The target is a family 2 glycosyl transferase.

Target sequence: MVSCTVCMIAKNEGPYLLEWVAYYRSLGFTKIVVYENNSTDRSAGILRKLASRKYIQHRTWKLGKYESPQITAYEDMVSRAETDWLLFVDCDEFLVMNKGSLFSMLEHIHPETDISAIGINWRVFGSSSNLVSDGRPVIERFVRASEPNFEANKHLKSFLRVGSIGAAIDMHLSDVTGRVVYADGSPLELESRGRASEIKFDVAQMNHYFGKTPEEYANKMLRGQGGAGENNHLKYWYNQELFQYHDRNEIEDLGALAHLDSVRSFIRENA

Starting nanobody binder, numbered sequentially rather than by an antibody scheme: EVQLVESGGGLVQAGGSLRLSCVASGILFNADAMAWYRQPPGNERDWVATIVLEVTVYADSVKGRFTVSRDNAKNTLYLQMNSLEPEDTATYYCWDDKLYIWGQGTLVTVSS

Predicted complex (target, then binder):
Amino acid sequence: MVSCTVCMIAKNEGPYLLEWVAYYRSLGFTKIVVYENNSTDRSAGILRKLASRKYIQHRTWKLGKYESPQITAYEDMVSRAETDWLLFVDCDEFLVMNKGSLFSMLEHIHPETDISAIGINWRVFGSSSNLVSDGRPVIERFVRASEPNFEANKHLKSFLRVGSIGAAIDMHLSDVTGRVVYADGSPLELESRGRASEIKFDVAQMNHYFGKTPEEYANKMLRGQGGAGENNHLKYWYNQELFQYHDRNEIEDLGALAHLDSVRSFIRENA
Amino acid sequence: EVQLVESGGGLVQAGGSLRLSCVASGILFNADAMAWYRQPPGNERDWVATIVLEVTVYADSVKGRFTVSRDNAKNTLYLQMNSLEPEDTATYYCWDDKLYIWGQGTLVTVSS
């Protein structure tokens, strides 16, 4: 059976971690690995509990001077990978299979050994007119998305064949030695690194819940992040224009709700 | 080793223009999350502009005068600076928020 690891690095994602783990467990990933980068909220405690229950592998990720936490954690994951395939996703990114299962996609593509990556287009989700969080899962609260042809949907999150990953690790598409394909196995042409020239959702999509509600977006900006001085990036990277760009509510998209019951049960059992 | 190299700085009279370049070496480049900063003589490094995906945001002091653009085929981020003022005198740095790296900077001097 074709094996796959999903990997994420988290900082201050406490409200979202149980849902994210539950969701990716329900998809059937062989391993779930979560790196944790100096959180100040409940993230580390939640992840330790989930690791003790064998739901995930948890790695505390320490920063070197002038090191990207995301890139360096993903380089570490590649050096340790023991599954056939590897997927890097953010905590606000949820894989939806529109046709078949994760396993059926991988079984179809895996035998073609010169295929090194499967590119999954983003689908950007807006706030669905929610102003504040009410504690329900992200996949339940946000059910409206961009038009299919929205420019940001050209961005990819990619399954990488472990033996074919090159030196340049990237959160969208790392260098690979062989071909890059869409989830249907057809050739994928890049417009630039991590961006496909065409958008395809017929087999799979990567739901991207960037902004969520205005309340959650504001809280994200207040929590700070690393970079050129701890809070300098936050002050200058926070902006209402970026929220508005991602607040796409044109089309109802309910595909992620196939996992809602599993997510709710898991949260209840592990809260 | 991954490096960002700024160029295009120099001496210019007030009211003039310069275009700065930031070229990435050692990897394929995309400008999905990058920024320009500047450090005036004797002062702290100040934010100038940010590009995230299709969105650019500028410091109030440069809005309308400076424009960020990119050319991913050339692994290059640009800062077009128009209507330069003496207060724009600084060493200009690019920053890649994915890789957490700074360039080494390029000096811009605006004479009155």

All structures and binding changes here are computed predictions, not laboratory measurements.

## Positions 97 and 99

Changing binder aspartate 97 to threonine and leucine 99 to proline has a strongly negative predicted effect. In the starting CDR3 loop, Asp97 rests against target Trp237, while Leu99 grazes target Ser68 and Ile71. The variant cannot be placed reliably on the target. Proline may distort the loop, but losing the aspartate could also matter.

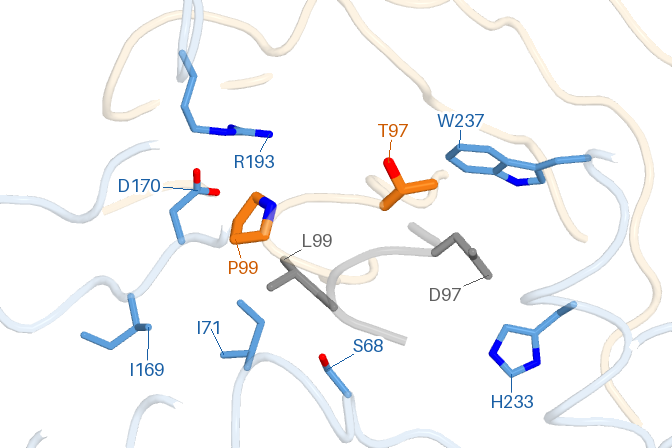
Aspartate 97 to threonine and leucine 99 to proline, with old side chains gray, new ones orange and target residues, including Ser68 and Trp237, blue. The close-ups each come from a single predicted structure, whose polar contacts are dashed; a bond that most other predictions lack is treated as absent in the text.

## Positions 33 and 98

With alanine 33 to serine in CDR1 and lysine 98 to tyrosine in CDR3, predicted affinity decreases. Tyrosine keeps the lysine's contact with target Met171 but cannot replace its salt bridge to target Asp170. Serine loses alanine's light touch on target Trp237, and binder Ala35 and Val52 also leave that ring. Either loss, of charge pairing or of packing, could contribute.

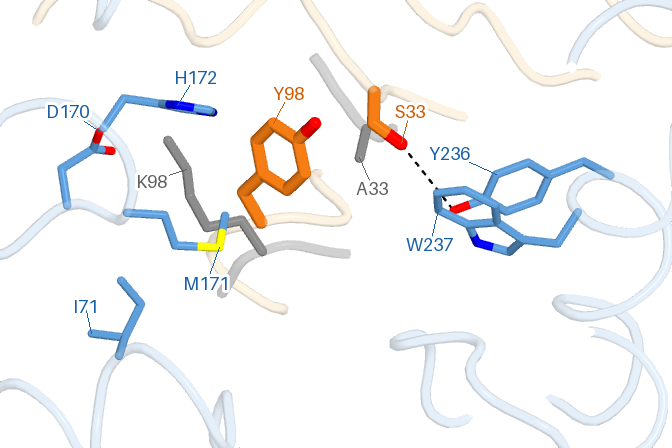
Alanine 33 to serine and lysine 98 to tyrosine, with target Asp170, Met171 and Trp237.

## Position 53

Editing leucine 53 to tyrosine in CDR2 leaves predicted affinity about the same. The larger side chain retains target Trp122 and His155 and reaches His246. Losses elsewhere, including binder Leu28's backbone hydrogen bond to target Arg193, may offset that gain. The starting design remains the parent sequence.

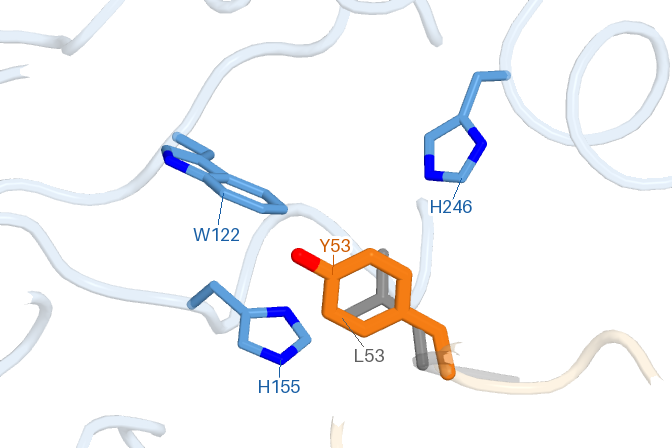
Leucine 53 to tyrosine, with target Trp122, His155 and His246.

## Positions 27 and 100

The pairing of isoleucine 27 to leucine and tyrosine 100 to leucine is disfavored by the calculation. Ile27 in CDR1 only brushes target Ala168, whereas Tyr100 in CDR3 lies across target Glu67, Ser68, Pro69 and Gly227. Leucine may cover that loop surface less well than a broad ring, though the variant yields no dependable pose to check.

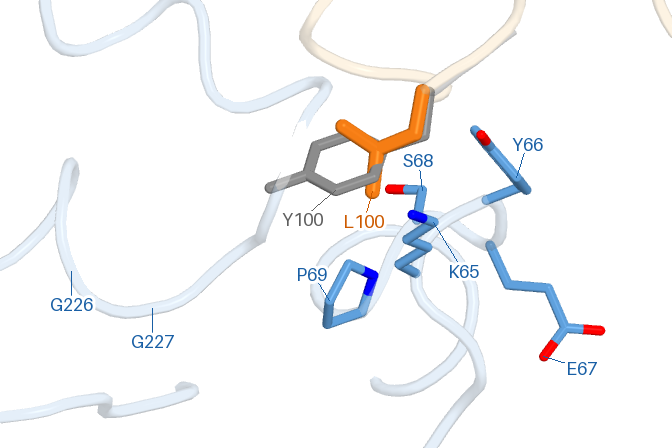
Tyrosine 100 to leucine, with target Glu67, Ser68, Pro69 and Gly227.

## Positions 28 and 32

Two CDR1 edits, leucine 28 to glutamine and aspartate 32 to tyrosine, decrease predicted affinity. Binder Leu28 leans on target Arg193 and hydrogen bonds to it through the backbone, while binder Asp32 skims target His155 and His172. Tyrosine might crowd those histidines, but the variant's placement is too uncertain to tell.

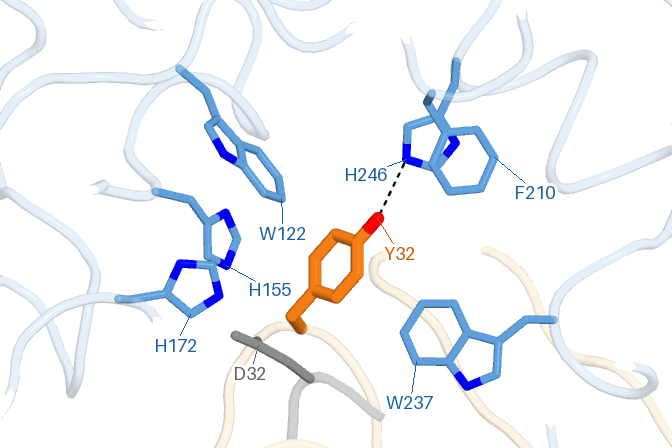
Aspartate 32 to tyrosine, with target His155 and His172.

## Positions 98 and 99

For lysine 98 to alanine and leucine 99 to arginine, the predicted effect is positive. The salt bridge to target Asp170 passes along CDR3 from Lys98 to Arg99, where leucine made little contact. Binder Ala98 still touches target Met171 and keeps the backbone hydrogen bond to target Ser68.

The binder also shifts, its Asp32 gaining a hydrogen bond to target His172 as its Leu28 and Asn30 lose theirs to target Arg193. Position 99 may be a better home for the positive charge, although neither edit is tested alone. This variant becomes the parent sequence.

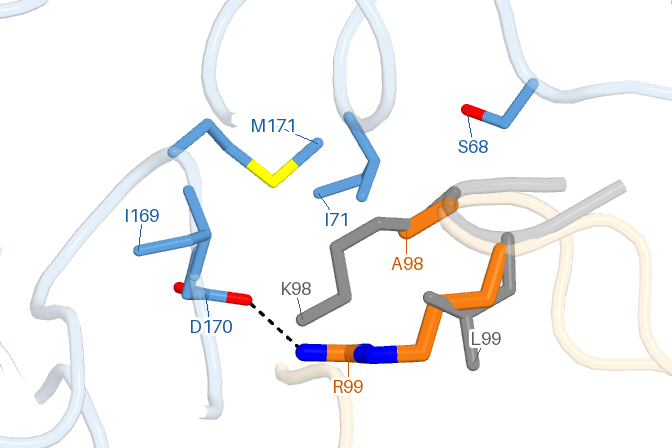
Lysine 98 to alanine and leucine 99 to arginine, with target Ser68, Asp170 and Met171.

## Positions 33 and 53

Alanine 33 to lysine with leucine 53 to phenylalanine has a roughly neutral predicted effect. Binder Lys33 meets target Trp237 just as alanine does, and binder Phe53 keeps target Trp122 and His155 while giving up Tyr245. The larger side chains seem mostly to repeat existing packing, and neither is kept.

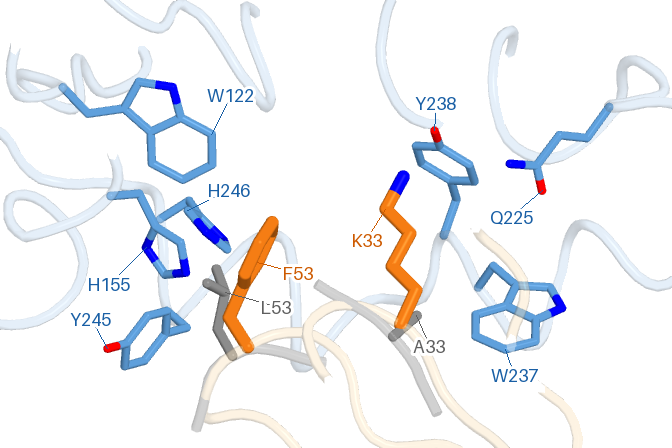
Alanine 33 to lysine and leucine 53 to phenylalanine, with target Trp122, His155 and Trp237.

## Positions 52 and 53

Changing valine 52 to phenylalanine and leucine 53 to tyrosine increases predicted affinity. In CDR2, Phe52 retains target Trp237 and Leu242 and extends to Phe210. Binder Tyr53 stays against target Trp122 and His155, trading Tyr245 for packing and a hydrogen bond with His172, which binder Asp32 releases.

Rings plausibly suit this aromatic patch. Tyr53 alone was neutral in an earlier parent sequence, so the gain may come from Phe52, the pair or the changed surroundings. Both edits carry forward.

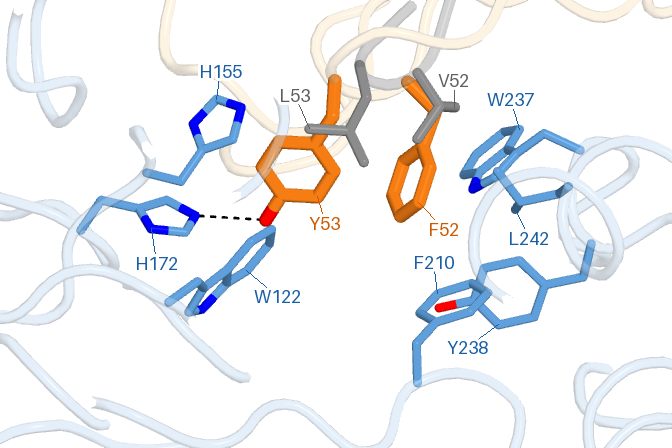
Valine 52 to phenylalanine and leucine 53 to tyrosine, with target Trp122, His172, Phe210 and Trp237.

## Positions 30 and 99

Asparagine 30 to glutamate with arginine 99 to phenylalanine is strongly disfavored by the calculation. Phenylalanine cannot reproduce the arginine's salt bridge to target Asp170 or its hydrogen bond to the backbone of target Ile169. Binder Asn30 sits at the edge of that same aspartate, so glutamate could add repulsion. Both explanations are inferred from the parent sequence, since no reliable pose emerges for the variant.

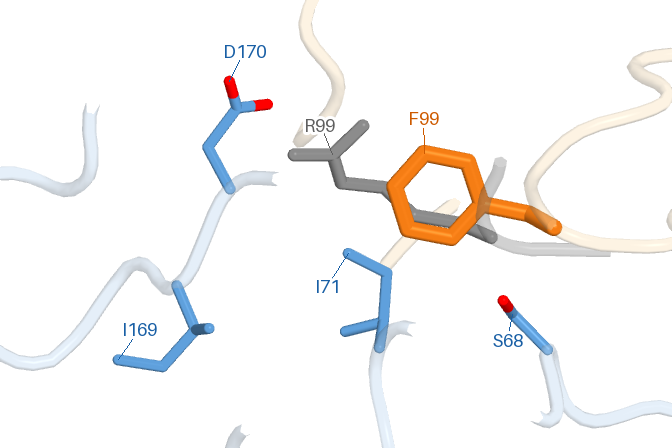
Arginine 99 to phenylalanine, with target Ile169 and Asp170.

## Positions 30 and 31

Asparagine 30 to serine with alanine 31 to proline is favored by the calculation. Both CDR1 positions previously made only glancing contact. Now Ser30 hydrogen bonds to target Asp170, and Pro31 nestles against target His155 and His172. Binder Leu28 also regains its backbone hydrogen bond to target Arg193. The small hydroxyl seems to suit the aspartate, and proline may steady the loop. Both join the parent sequence.

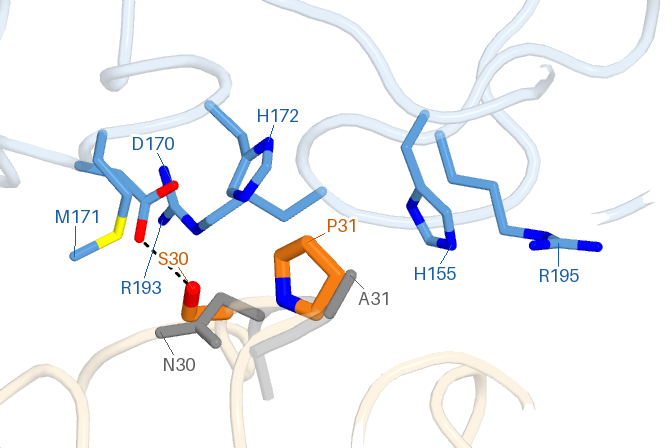
Asparagine 30 to serine and alanine 31 to proline, with target His155, Asp170 and His172.

## Positions 29 and 97

With phenylalanine 29 to valine and aspartate 97 to serine, the predicted effect is negative. Either residue at CDR1 position 29 only grazes target Arg193. Binder Asp97, however, by now has a hydrogen bond to target His233 and a salt bridge to target Lys235. Short, neutral serine loses both and keeps only the contact with target Trp237, which may explain the decline.

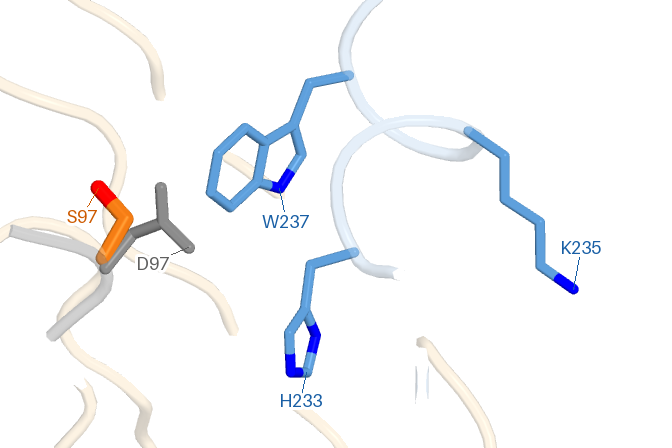
Aspartate 97 to serine, with target His233, Lys235 and Trp237.

## Positions 30 and 97

Editing serine 30 to tyrosine and aspartate 97 to glutamate decreases predicted affinity. The bulky tyrosine gives up serine's hydrogen bond to target Asp170 and finds no stable partner. Glutamate still bonds to target His233 but loses target Lys235 and Trp237, suggesting that length matters here as well as charge.

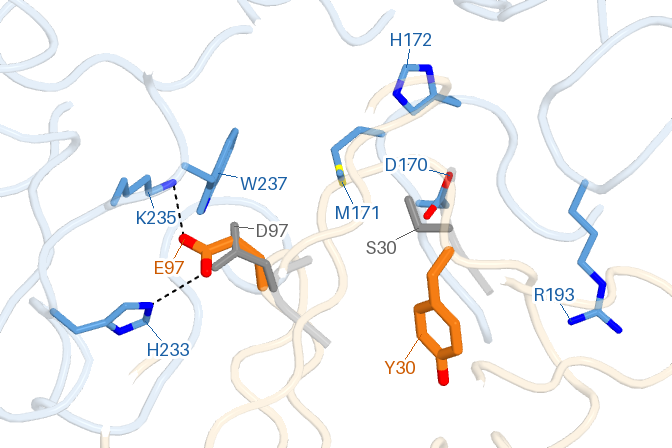
Serine 30 to tyrosine and aspartate 97 to glutamate, with target Asp170, His233 and Lys235.

## Positions 50 and 99

After threonine 50 to valine and arginine 99 to threonine, predicted affinity decreases sharply. Valine in CDR2 preserves the contact with target Trp237. Binder Thr99 scarcely reaches the target, losing arginine's bonds to target Asp170 and the Ile169 backbone. The binder moves, and its Ser30 also lets go of target Asp170. Removing the long, positive side chain is the likelier cause, though it is not isolated.

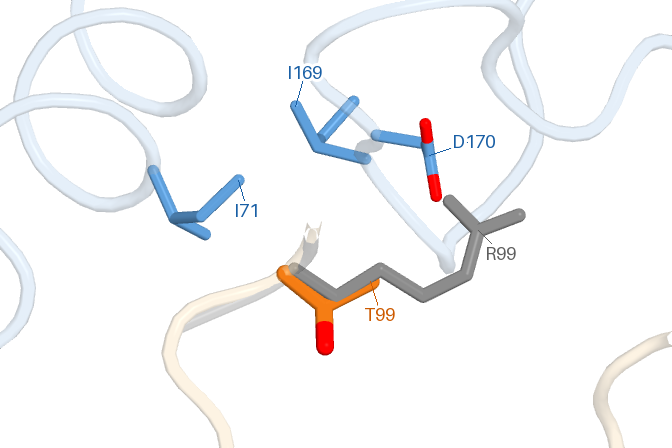
Arginine 99 to threonine, with the old binder overlaid on the new pose beside target Ile71, Ile169 and Asp170.

## Position 56

The single edit of threonine 56 to proline has a positive predicted effect. Neither residue holds a steady contact with the target, so direct contacts do not explain it. Proline may instead shape CDR2. Nearby, binder Phe52 gains target His246 and binder Trp47 gains target Trp237. Binder Glu54 trades its bonds to target His155 and Arg195 for one to the Ala152 backbone, and eases away from the like charge of target Glu151. The edit is kept.

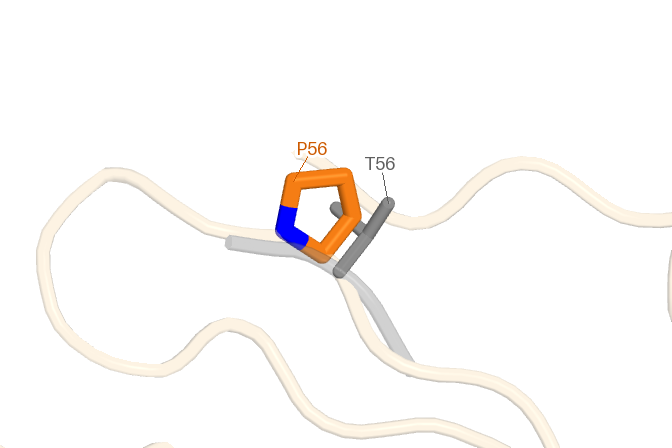
Threonine 56 to proline, with no target residue close enough to draw.

## The resulting design

The best design overall carries Ser30, Pro31, Phe52, Tyr53, Pro56, Ala98 and Arg99. Its predicted affinity is far above that of the start, and its interface is modelled with confidence.

Final sequence: EVQLVESGGGLVQAGGSLRLSCVASGILFSPDAMAWYRQPPGNERDWVATIFYEVPVYADSVKGRFTVSRDNAKNTLYLQMNSLEPEDTATYYCWDDARYIWGQGTLVTVSS

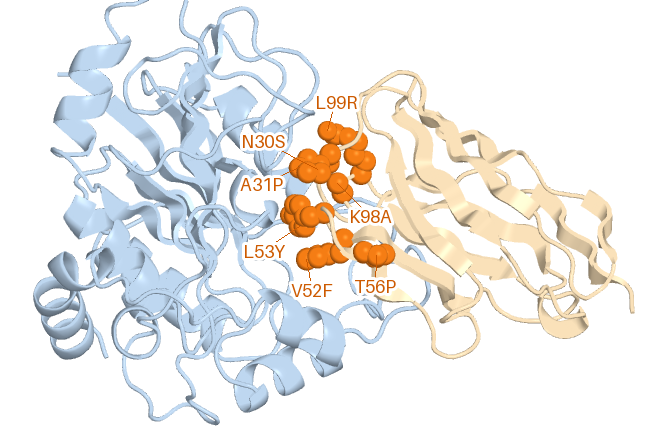
The whole final complex, with the target pale blue, the binder pale orange and side chains that differ from the start as orange spheres.

## What this target wants

The predictions favor a long, positive arginine at binder position 99 and a small serine at 30, both engaging target Asp170. They also favor aromatic rings at binder 52 and 53 against target Trp237, Phe210, Trp122 and His172, with proline at 31 beside the target histidines and at 56 away from direct contact. In CDR3, aspartate at 97 suits target His233 and Lys235, alanine suffices at 98 alongside Arg99, and tyrosine at 100 covers the target loop around Ser68.

The calculation disfavors variants that leave target Asp170 without a positive partner, put an acidic or bulky residue at binder 30, or replace binder Asp97 or Tyr100. Most of these preferences come from paired edits, and among the retained changes only Pro56 shows its predicted benefit alone.